# Antibody Fv edits at the surface of a TF-B3 domain

The binder covers a surface of a Solanaceae TF-B3 domain-containing protein where β-strands expose aromatic and aliphatic side chains, bordered by charged loops and a short helix. It is an antibody Fv, and both of its chains reach this surface. None of the binders here has been made or assayed, so every structure and every effect on binding is a prediction.

Target sequence: MSNFGGNPNDELSFYKIVLDPRMEELRVPSTLVNRMREETMGEVLLKCGDGDKYWNITTREDGNSMYFHGGWKEFALENHIQMTQVLFFNYDGAKTFTVRIFDKNGLEK

Starting design: VH: QVQLVQSGAEVKKPGASVKVSCKAFGYTFTNYFIHWVRQAPGQGLEWVGWIDPKNGETNYAQKFQGRVTMTRDTSISTAYMELSRLRSDDTAVYYCARLPFGLQPEGIWGQGTMVTVSS VL: DIQMTQSPSSVSASVGDRVTIACRASESIEIYLNWYQQRPGKAPQLLIYAISLLKSGVPSRFSGSGSGTDFTLTINSLQPEDFATYYCQQQDFYPYTFGGGTKLEIK

Folding the sequences together gives this model.
Amino acid sequence: MSNFGGNPNDELSFYKIVLDPRMEELRVPSTLVNRMREETMGEVLLKCGDGDKYWNITTREDGNSMYFHGGWKEFALENHIQMTQVLFFNYDGAKTFTVRIFDKNGLEK
Amino acid sequence: QVQLVQSGAEVKKPGASVKVSCKAFGYTFTNYFIHWVRQAPGQGLEWVGWIDPKNGETNYAQKFQGRVTMTRDTSISTAYMELSRLRSDDTAVYYCARLPFGLQPEGIWGQGTMVTVSS
Amino acid sequence: DIQMTQSPSSVSASVGDRVTIACRASESIEIYLNWYQQRPGKAPQLLIYAISLLKSGVPSRFSGSGSGTDFTLTINSLQPEDFATYYCQQQDFYPYTFGGGTKLEIK
């Protein structure tokens, strides 16, 4: 059985609409859960834009779902994430997600 | 006015390749992802993938991985989709489109390009 | 892949009727559900995004509802121009799959 089939980039990015910027956690797409469980050991790094800062985020599992959990709210607050924005995540397949932020008009911040 | 204009119909033999173009008008090309969607005659819609024109990043449906290449030329606001090793079941209308992103409702579709693969 | 199942595959109705089209996802897709209309020989057009939000210019007789895995497009007071095929689509995760379509025929 193919582990992650074809090109890693095909399965390693996703986007999320910010419905409540104060939420404590964010659901990760189900197709990434097995890879993340094995590669991250319950902890990931987020970076935003081209800055040098990383945020350490713990993950939480609930049934077949995985969430960015501890540290998520701090990441969102410090990056001024607002309702109606879109977050585009690119996962490097190891521990790091790069986040691109788009405003409600669809333009990248 | 915002629109996407595609290249004309193509007839190909099995094993060949086809490259369809999609030229953007009326908006800043690099600000929006371009999706490709195909529709075989009398059939439903099938997502092929997207390209981010800003940086050239792509994401392809697994079934096309290894046969599809999406590119763009930002100097002429044009996206391309190339599909190789064609077979008869690749016969379809290929659309480029701006699909919804977040809470932006913009749904702009090209007119479609018919690609016919026959021996 | 997330499977999207539409029903019915076709429906015949009269002008003025209320028509309901169902769409079911094989797993939760949260709010990432769109509806498209495709008239014969034309490209698809977006009607509804995020389950229930109408694209600008879409008549208010169109509405969307649902949650999680079960979604509905409703056309109140069907008009002659509504003769088309309707598709649902999920954008929760790749590939962004479409339903099989529902062909609406006007009697």

Binder residues carry the prefix H: for the heavy chain or L: for the light chain, and residues without a prefix belong to the target. Numbering is sequential along each chain and follows no antibody scheme.

In the starting model, H:Phe33 and H:Trp50 rest on Phe88, H:Phe101 lies against Tyr15, Val86 and Phe102, and H:Leu103 meets Ile17 and Thr84. L:Tyr32 covers Tyr15 and Ile17, while L:Phe93 sits between Phe14 and the helix. Salt bridges join H:Asp52 to Arg100, H:Lys54 to Glu108, L:Glu30 to Lys16 and Arg27, and L:Asp92 to Arg27. Each trial edits the parent, meaning the best design so far, and is compared with it.

## Trial 1: L:Tyr94

Changing L:tyrosine 94 to phenylalanine in CDR-L3 is predicted to stabilize the complex, and this design becomes the parent. The tyrosine lies against Ser13, whereas the phenylalanine meets Leu12, which neighbouring L:Phe93 now reaches too. Removing the hydroxyl may let the loop settle against this nonpolar side chain. The gain comes despite the loss of the salt bridge between L:Asp92 and Arg27.

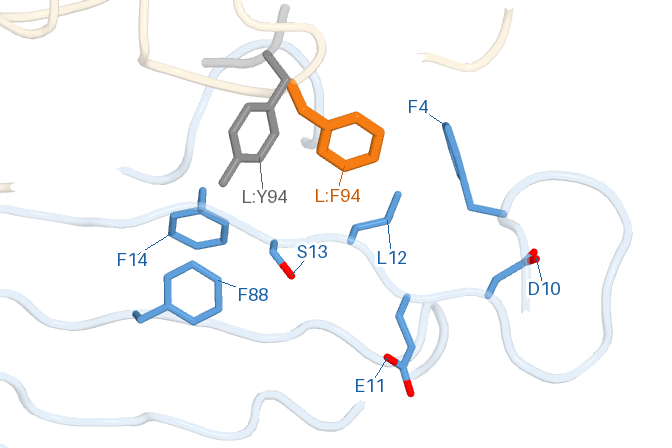
L:tyrosine 94 (gray) to phenylalanine (orange), with target residues including Leu12, Ser13 and Phe14 in blue. Here and below, any dashes link polar atoms that lie close in one sampled model; some don't hold up in repeat predictions, and the text doesn't count them.

## Trial 2: H:Asn31 and L:Glu27

Together, H:asparagine 31 to arginine in CDR-H1 and L:glutamate 27 to lysine in CDR-L1 are predicted to stabilize the complex. Both are carried forward.

The asparagine rests on Leu107, while the arginine only grazes Gly106 and Leu107. Position L:27 brushes Ser30 and Thr31 before and after. Elsewhere, H:Tyr32 gains a hydrogen bond to the Asn105 backbone and L:Phe94 leaves Leu12. The new bond may help, but neither edit can be credited separately.

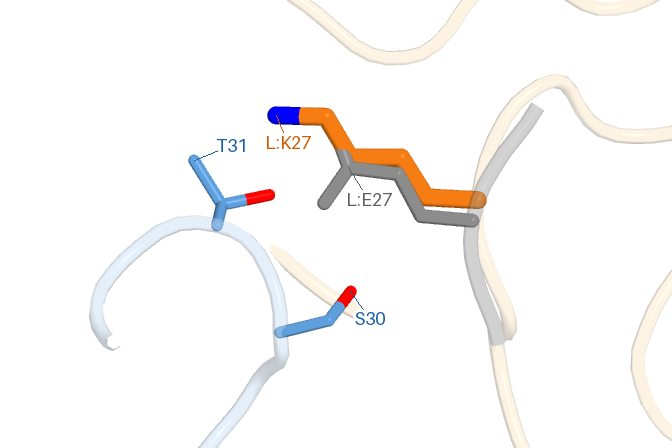
L:glutamate 27 to lysine beside target Ser30 and Thr31.

## Trial 3: H:Phe101 and L:Phe93

H:phenylalanine 101 to leucine in CDR-H3, with L:phenylalanine 93 to methionine in CDR-L3, is predicted to destabilize the complex greatly. The parent stays.

In the parent, the heavy-chain ring touches Tyr15, Val86, Phe88 and Phe102, and the light-chain ring touches Leu12, Phe14, Pro29, Thr31 and Leu32. The variant cannot be placed reliably on the target. Both replacements are hydrophobic, which suggests that at least one site also depends on the size or flat shape of a ring.

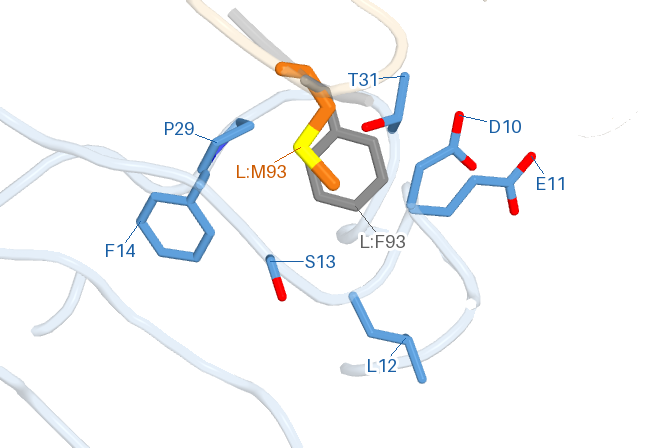
L:phenylalanine 93 to methionine among target Leu12, Phe14, Pro29 and Thr31.

## Trial 4: H:Phe33 and L:Lys27

This trial changes H:phenylalanine 33 to tryptophan in CDR-H1 and returns L:lysine 27 to glutamate. The pair is predicted to destabilize the complex strongly and is dropped.

Tryptophan still meets Phe88, but the glutamate loses the lysine's faint contact with Ser30 and Thr31. H:Tyr32 loses its bond to Asn105, H:Phe101 leaves Tyr15, and L:Phe93 leaves Leu12. A larger ring may shift the whole Fv, although the charge reversal could also contribute.

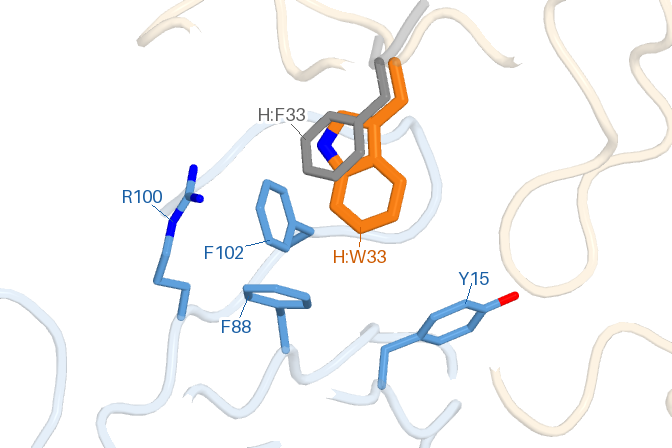
H:phenylalanine 33 to tryptophan with target Tyr15, Phe88, Arg100 and Phe102.

## Trial 5: H:Asn55

H:asparagine 55 to serine in CDR-H2 is predicted to leave stability about unchanged, so the parent is retained. The asparagine only skims Arg100, and the shorter serine makes no consistent contact. There seems to be little interaction here to lose.

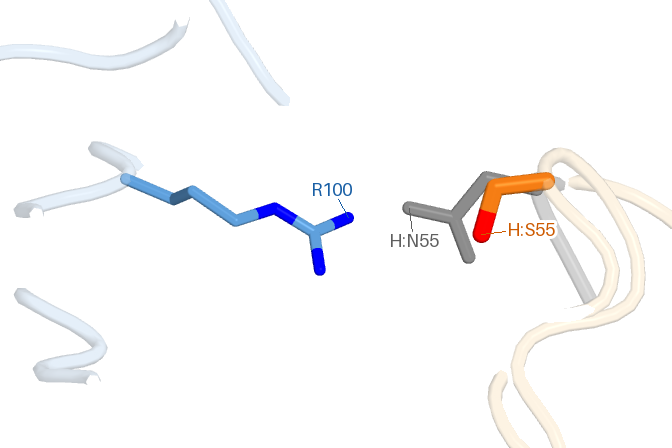
H:asparagine 55 to serine near target Arg100.

## Trial 6: H:Thr58 and H:Gly102

Combining H:threonine 58 to serine in CDR-H2 with H:glycine 102 to isoleucine in CDR-H3 is predicted to destabilize the complex severely. Neither edit is kept.

The threonine lies just within reach of Asp10, and the glycine grazes Tyr15, Ile17 and Val86. No dependable binding arrangement emerges for the variant. A branched side chain could crowd the strands or restrict a turn that glycine allows, but its effect is not separated from the serine's.

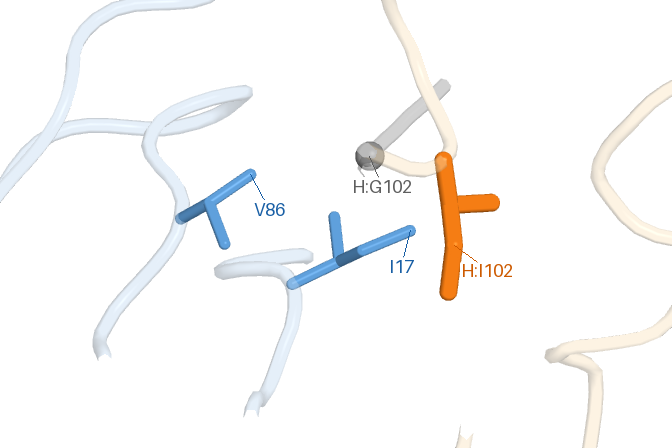
H:glycine 102 to isoleucine beside target Ile17 and Val86.

## Trial 7: H:Tyr32 and H:Asn59

The edits are H:tyrosine 32 to leucine in CDR-H1 and H:asparagine 59 to lysine in CDR-H2. They are predicted to stabilize the complex, and both enter the parent.

Leucine gives up the tyrosine's hydrogen bond to the Asn105 backbone and only brushes Gly106, but H:Arg31 now bonds to that backbone. Lysine trades the asparagine's packing against Asp10 for light contact with Glu11 and Ser13. L:Ser28 gains a hydrogen bond to Arg27, while H:Glu57 comes close to the similarly charged Glu11. A positive charge may suit this acidic edge, though the benefit can only be assigned to the pair.

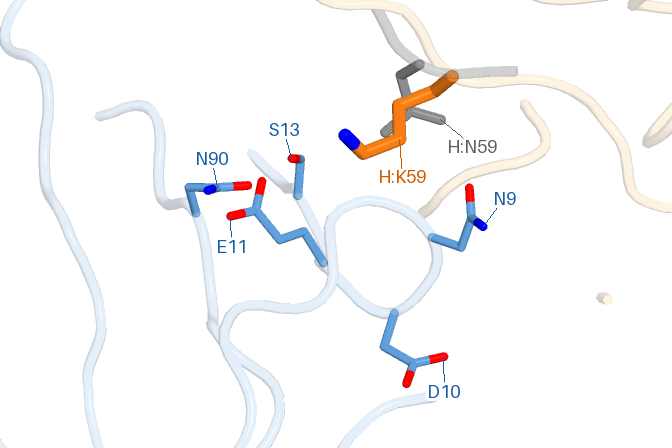
H:asparagine 59 to lysine near target Asp10, Glu11 and Ser13.

## Trial 8: H:Leu32 and H:Phe101

H:leucine 32 to alanine and H:phenylalanine 101 to tyrosine are jointly predicted to destabilize the complex greatly, and the parent stands.

Alanine, like leucine, makes only glancing contact around Gly106. Tyrosine retains Val86 but loses Tyr15 and Phe102, and H:Leu103 leaves Ile17. H:Arg31 moves its hydrogen bonding from Asn105 to the Glu108 backbone, and H:Phe33 gains Phe102. The added hydroxyl may fit poorly in the hydrophobic patch and displace CDR-H3, although the smaller alanine could also rearrange the loops.

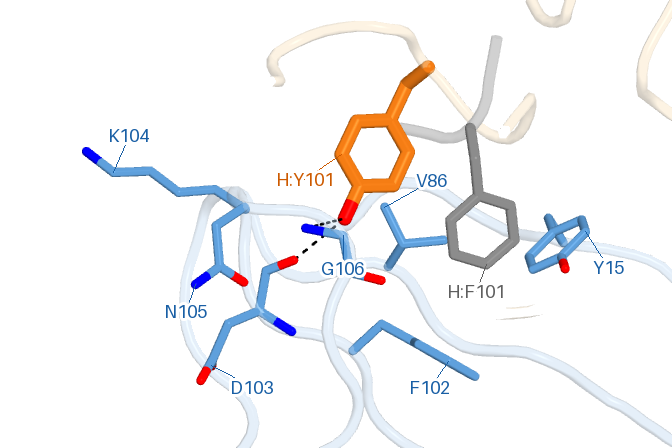
H:phenylalanine 101 to tyrosine with target Tyr15, Val86 and Phe102.

## Trial 9: L:Asp92

On its own, L:aspartate 92 to phenylalanine in CDR-L3 is predicted to destabilize the complex sharply and is discarded. The aspartate sits against Pro29, and the variant has no trustworthy placement. Since the starting salt bridge to Arg27 is already absent from the parent, the likelier problem is a bulky, nonpolar ring where a small acid fits.

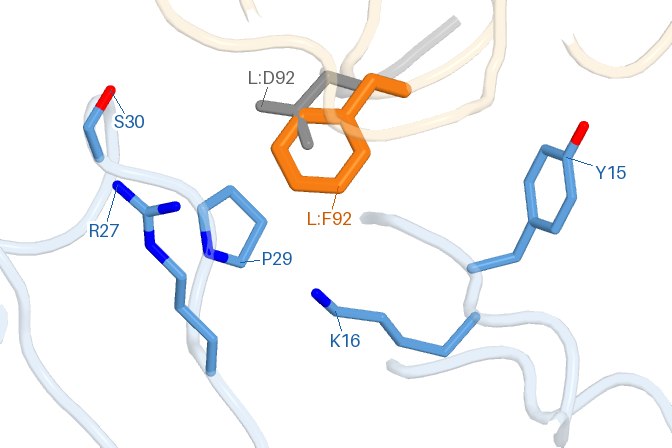
L:aspartate 92 to phenylalanine near target Lys16, Arg27 and Pro29.

## Trial 10: L:Ser28

With L:serine 28 to glutamate in CDR-L1, the predicted stability hardly moves, and serine remains in the parent. The hydrogen bond to Arg27 becomes a salt bridge, a backbone hydrogen bond forms with Ser30, and H:Arg31 settles against Gly106. The extra contacts may be offset by the cost of drawing a charge out of water, particularly as Arg27 already pairs with L:Glu30.

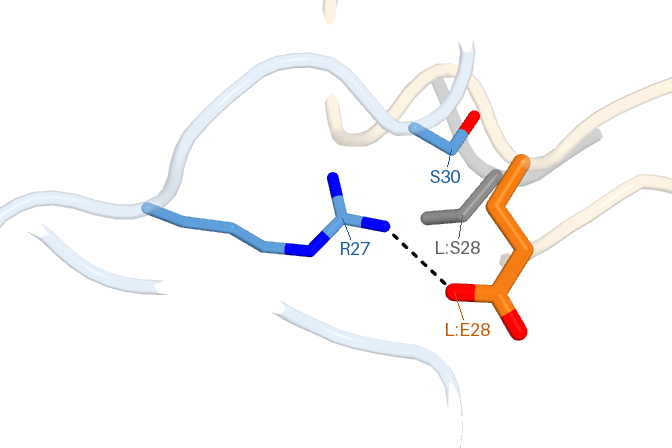
L:serine 28 to glutamate beside target Arg27 and Ser30.

## Trial 11: H:Lys54 and L:Glu30

Changing H:lysine 54 to glycine in CDR-H2 and L:glutamate 30 to aspartate in CDR-L1 is predicted to destabilize the complex strongly. Both are rejected.

Glycine removes the salt bridge to Glu108. Aspartate still pairs with Lys16 but loses both the salt bridge and the packing with Arg27, presumably because it is one carbon shorter. Either loss, or both, could account for the result.

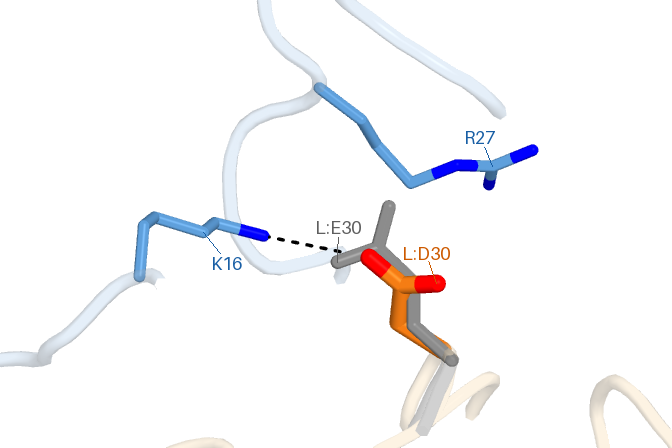
L:glutamate 30 to aspartate with target Lys16 and Arg27.

## Trial 12: H:Phe101 and H:Gln104

Two CDR-H3 edits, H:phenylalanine 101 to leucine and H:glutamine 104 to arginine, are predicted to destabilize the complex by a wide margin. The parent is unchanged.

Leucine keeps Tyr15 and Val86 but no longer reaches Phe102. The glutamine skirts Lys104 and Asn105, whereas arginine lies against Lys104, another positive side chain. Reduced coverage of the hydrophobic patch and charge repulsion are both plausible costs.

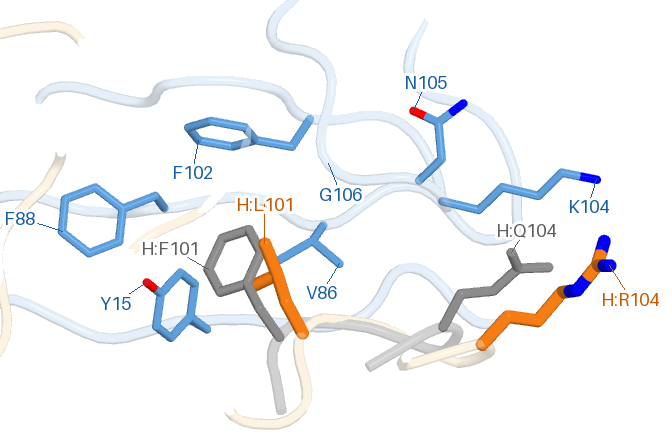
H:phenylalanine 101 to leucine and H:glutamine 104 to arginine, with target Tyr15, Val86, Phe102 and Lys104.

## Trial 13: H:Phe101 and L:Tyr96

Here H:phenylalanine 101 to tyrosine accompanies L:tyrosine 96 to methionine in CDR-L3. The combination is predicted to destabilize the complex greatly and is set aside.

The new tyrosine again keeps Val86 and leaves Tyr15 and Phe102, this time hydrogen bonding to the backbones of Lys104, Asn105 and Gly106. Position L:96 has only slight contact with Tyr15 in either form. L:Phe94 gains contacts with Ser13 and Phe88, and L:Lys27 with Thr31. These additions apparently cannot replace the aromatic packing, though methionine may carry its own cost.

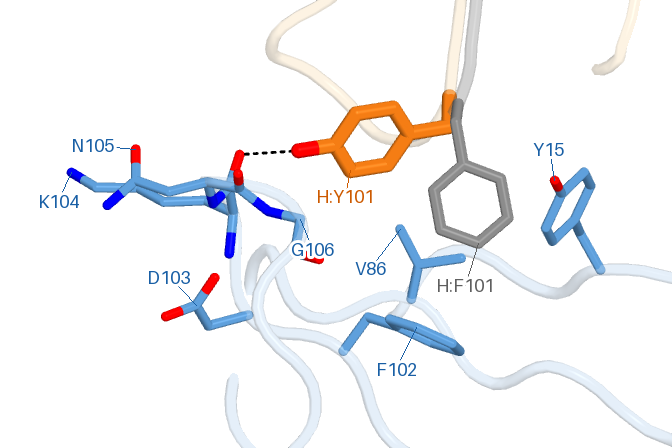
H:phenylalanine 101 to tyrosine beside target Val86 and the stretch from Phe102 to Gly106.

## Trial 14: L:Tyr32

The single edit L:tyrosine 32 to phenylalanine in CDR-L1 is predicted to destabilize the complex severely, so tyrosine stays. It lies across Tyr15, Lys16 and Ile17 and hydrogen bonds to the Ile17 backbone. With phenylalanine, the position of the Fv becomes uncertain. Only the hydroxyl is removed, which points to its bond as an anchor. The same substitution is favorable at L:94, where the tyrosine shows no hydrogen bond to the target.

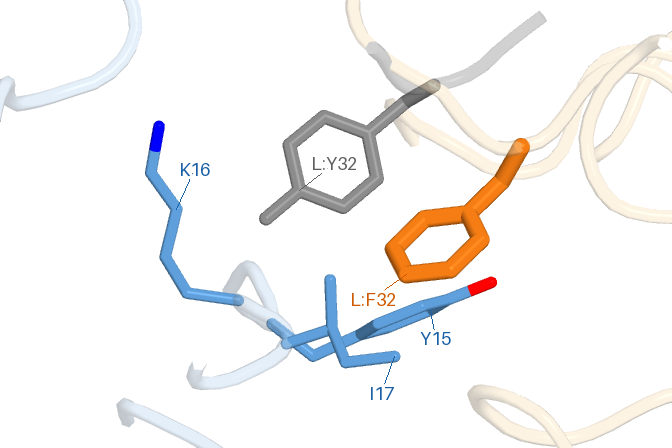
L:tyrosine 32 to phenylalanine with target Tyr15, Lys16 and Ile17.

## Trial 15: H:Lys54 and L:Asp92

H:lysine 54 to asparagine, paired with L:aspartate 92 to tryptophan, is predicted to destabilize the complex strongly and is not adopted. The variant's contacts cannot be modelled with confidence. Neutral asparagine cannot reproduce the salt bridge to Glu108, and tryptophan puts a large ring where aspartate meets Pro29. Trial 9 suggests that such a ring could be enough to explain the loss.

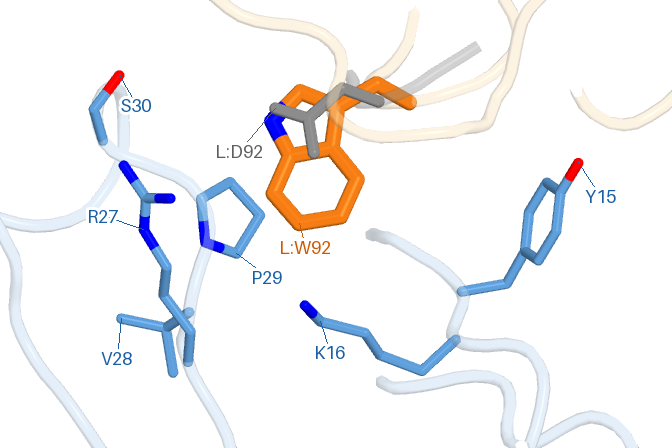
L:aspartate 92 to tryptophan near target Arg27, Val28 and Pro29.

## Trial 16: H:Lys54 and H:Lys59

Within CDR-H2, H:lysine 54 to tryptophan and H:lysine 59 to tyrosine are predicted to destabilize the complex greatly. Both lysines remain.

Tryptophan forfeits the Glu108 salt bridge and finds no lasting partner. Tyrosine brushes Glu11 and Ser13 as the lysine does, along with Leu12. Two positive charges near acidic residues are thus removed without any firm packing in return, which probably explains the outcome.

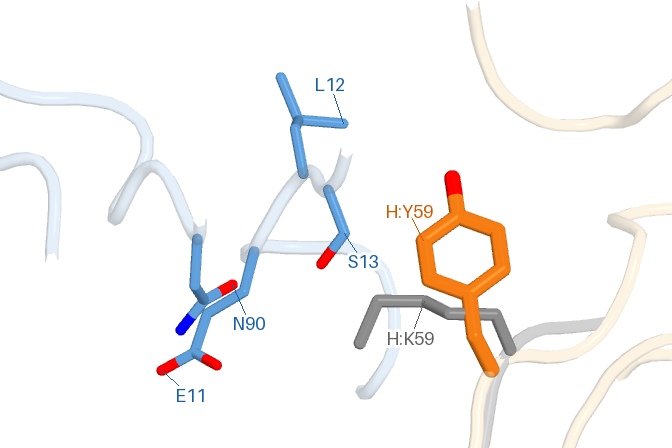
H:lysine 59 to tyrosine near target Glu11, Leu12, Ser13 and Asn90.

## Trial 17: H:Phe33 and L:Ser28

Changing H:phenylalanine 33 to arginine and L:serine 28 to arginine is predicted to destabilize the complex sharply, and neither edit is retained. In the parent, the ring rests on Phe88 and the serine bonds to Arg27. The variant yields no reliable bound structure. One arginine would face a hydrophobic patch and the other a positive charge, so both may be mismatched.

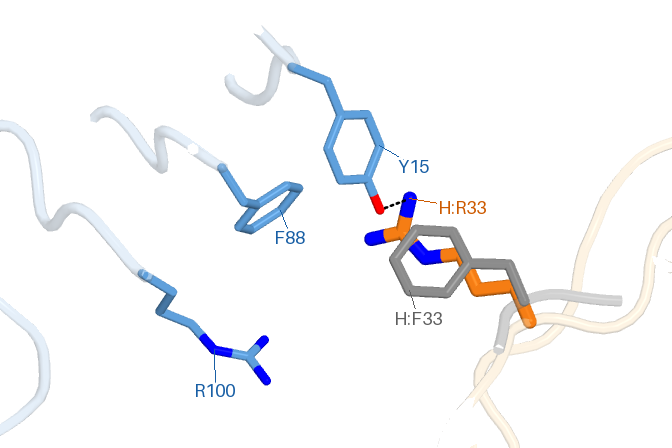
H:phenylalanine 33 to arginine with target Tyr15, Phe88 and Arg100.

## The best design

The design from trial 7 is the best overall and is predicted to form a far more stable complex than the start. Its edited residues are L:Phe94, L:Lys27, H:Arg31, H:Leu32 and H:Lys59, and its interface is modelled with confidence.

Final sequence: VH: QVQLVQSGAEVKKPGASVKVSCKAFGYTFTRLFIHWVRQAPGQGLEWVGWIDPKNGETKYAQKFQGRVTMTRDTSISTAYMELSRLRSDDTAVYYCARLPFGLQPEGIWGQGTMVTVSS VL: DIQMTQSPSSVSASVGDRVTIACRASKSIEIYLNWYQQRPGKAPQLLIYAISLLKSGVPSRFSGSGSGTDFTLTINSLQPEDFATYYCQQQDFFPYTFGGGTKLEIK

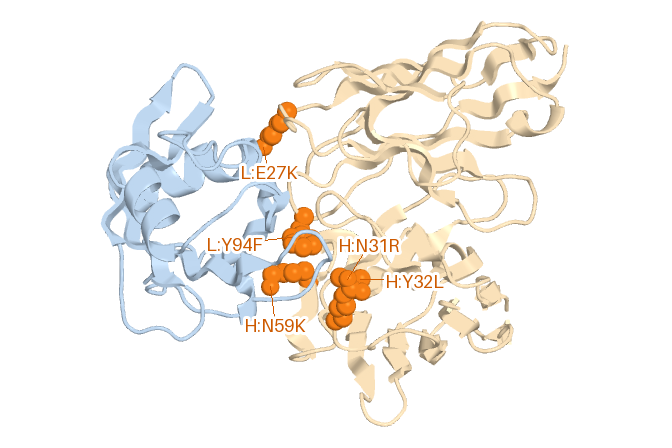
The whole final complex, with the target pale blue, the binder pale orange and the side chains that differ from the start as orange spheres.

## What this target wants from a binder

The predictions favor a hydrophobic centre: H:Phe101 against Tyr15, Val86 and Phe102, H:Phe33 and H:Trp50 on Phe88, H:Leu103 on Ile17 and Thr84, and L:Phe93 beside the helix. Every replacement of these three phenylalanines accompanies a large predicted loss, though always alongside another edit.

Single edits give the clearest evidence. They favor tyrosine at L:32, where it bonds to the Ile17 backbone, a small aspartate over an aromatic ring at L:92, and phenylalanine over tyrosine at L:94.

Around the centre, the favored designs match charges, with H:Asp52 facing Arg100, H:Lys54 facing Glu108, and L:Glu30 reaching both Lys16 and Arg27. The predicted gains come from edits at the margins of the interface. The results argue against adding bulk at L:92 and, less certainly, at H:Gly102, against removing or shortening those charged partners, and against trading central aromatic packing for extra hydrogen bonds.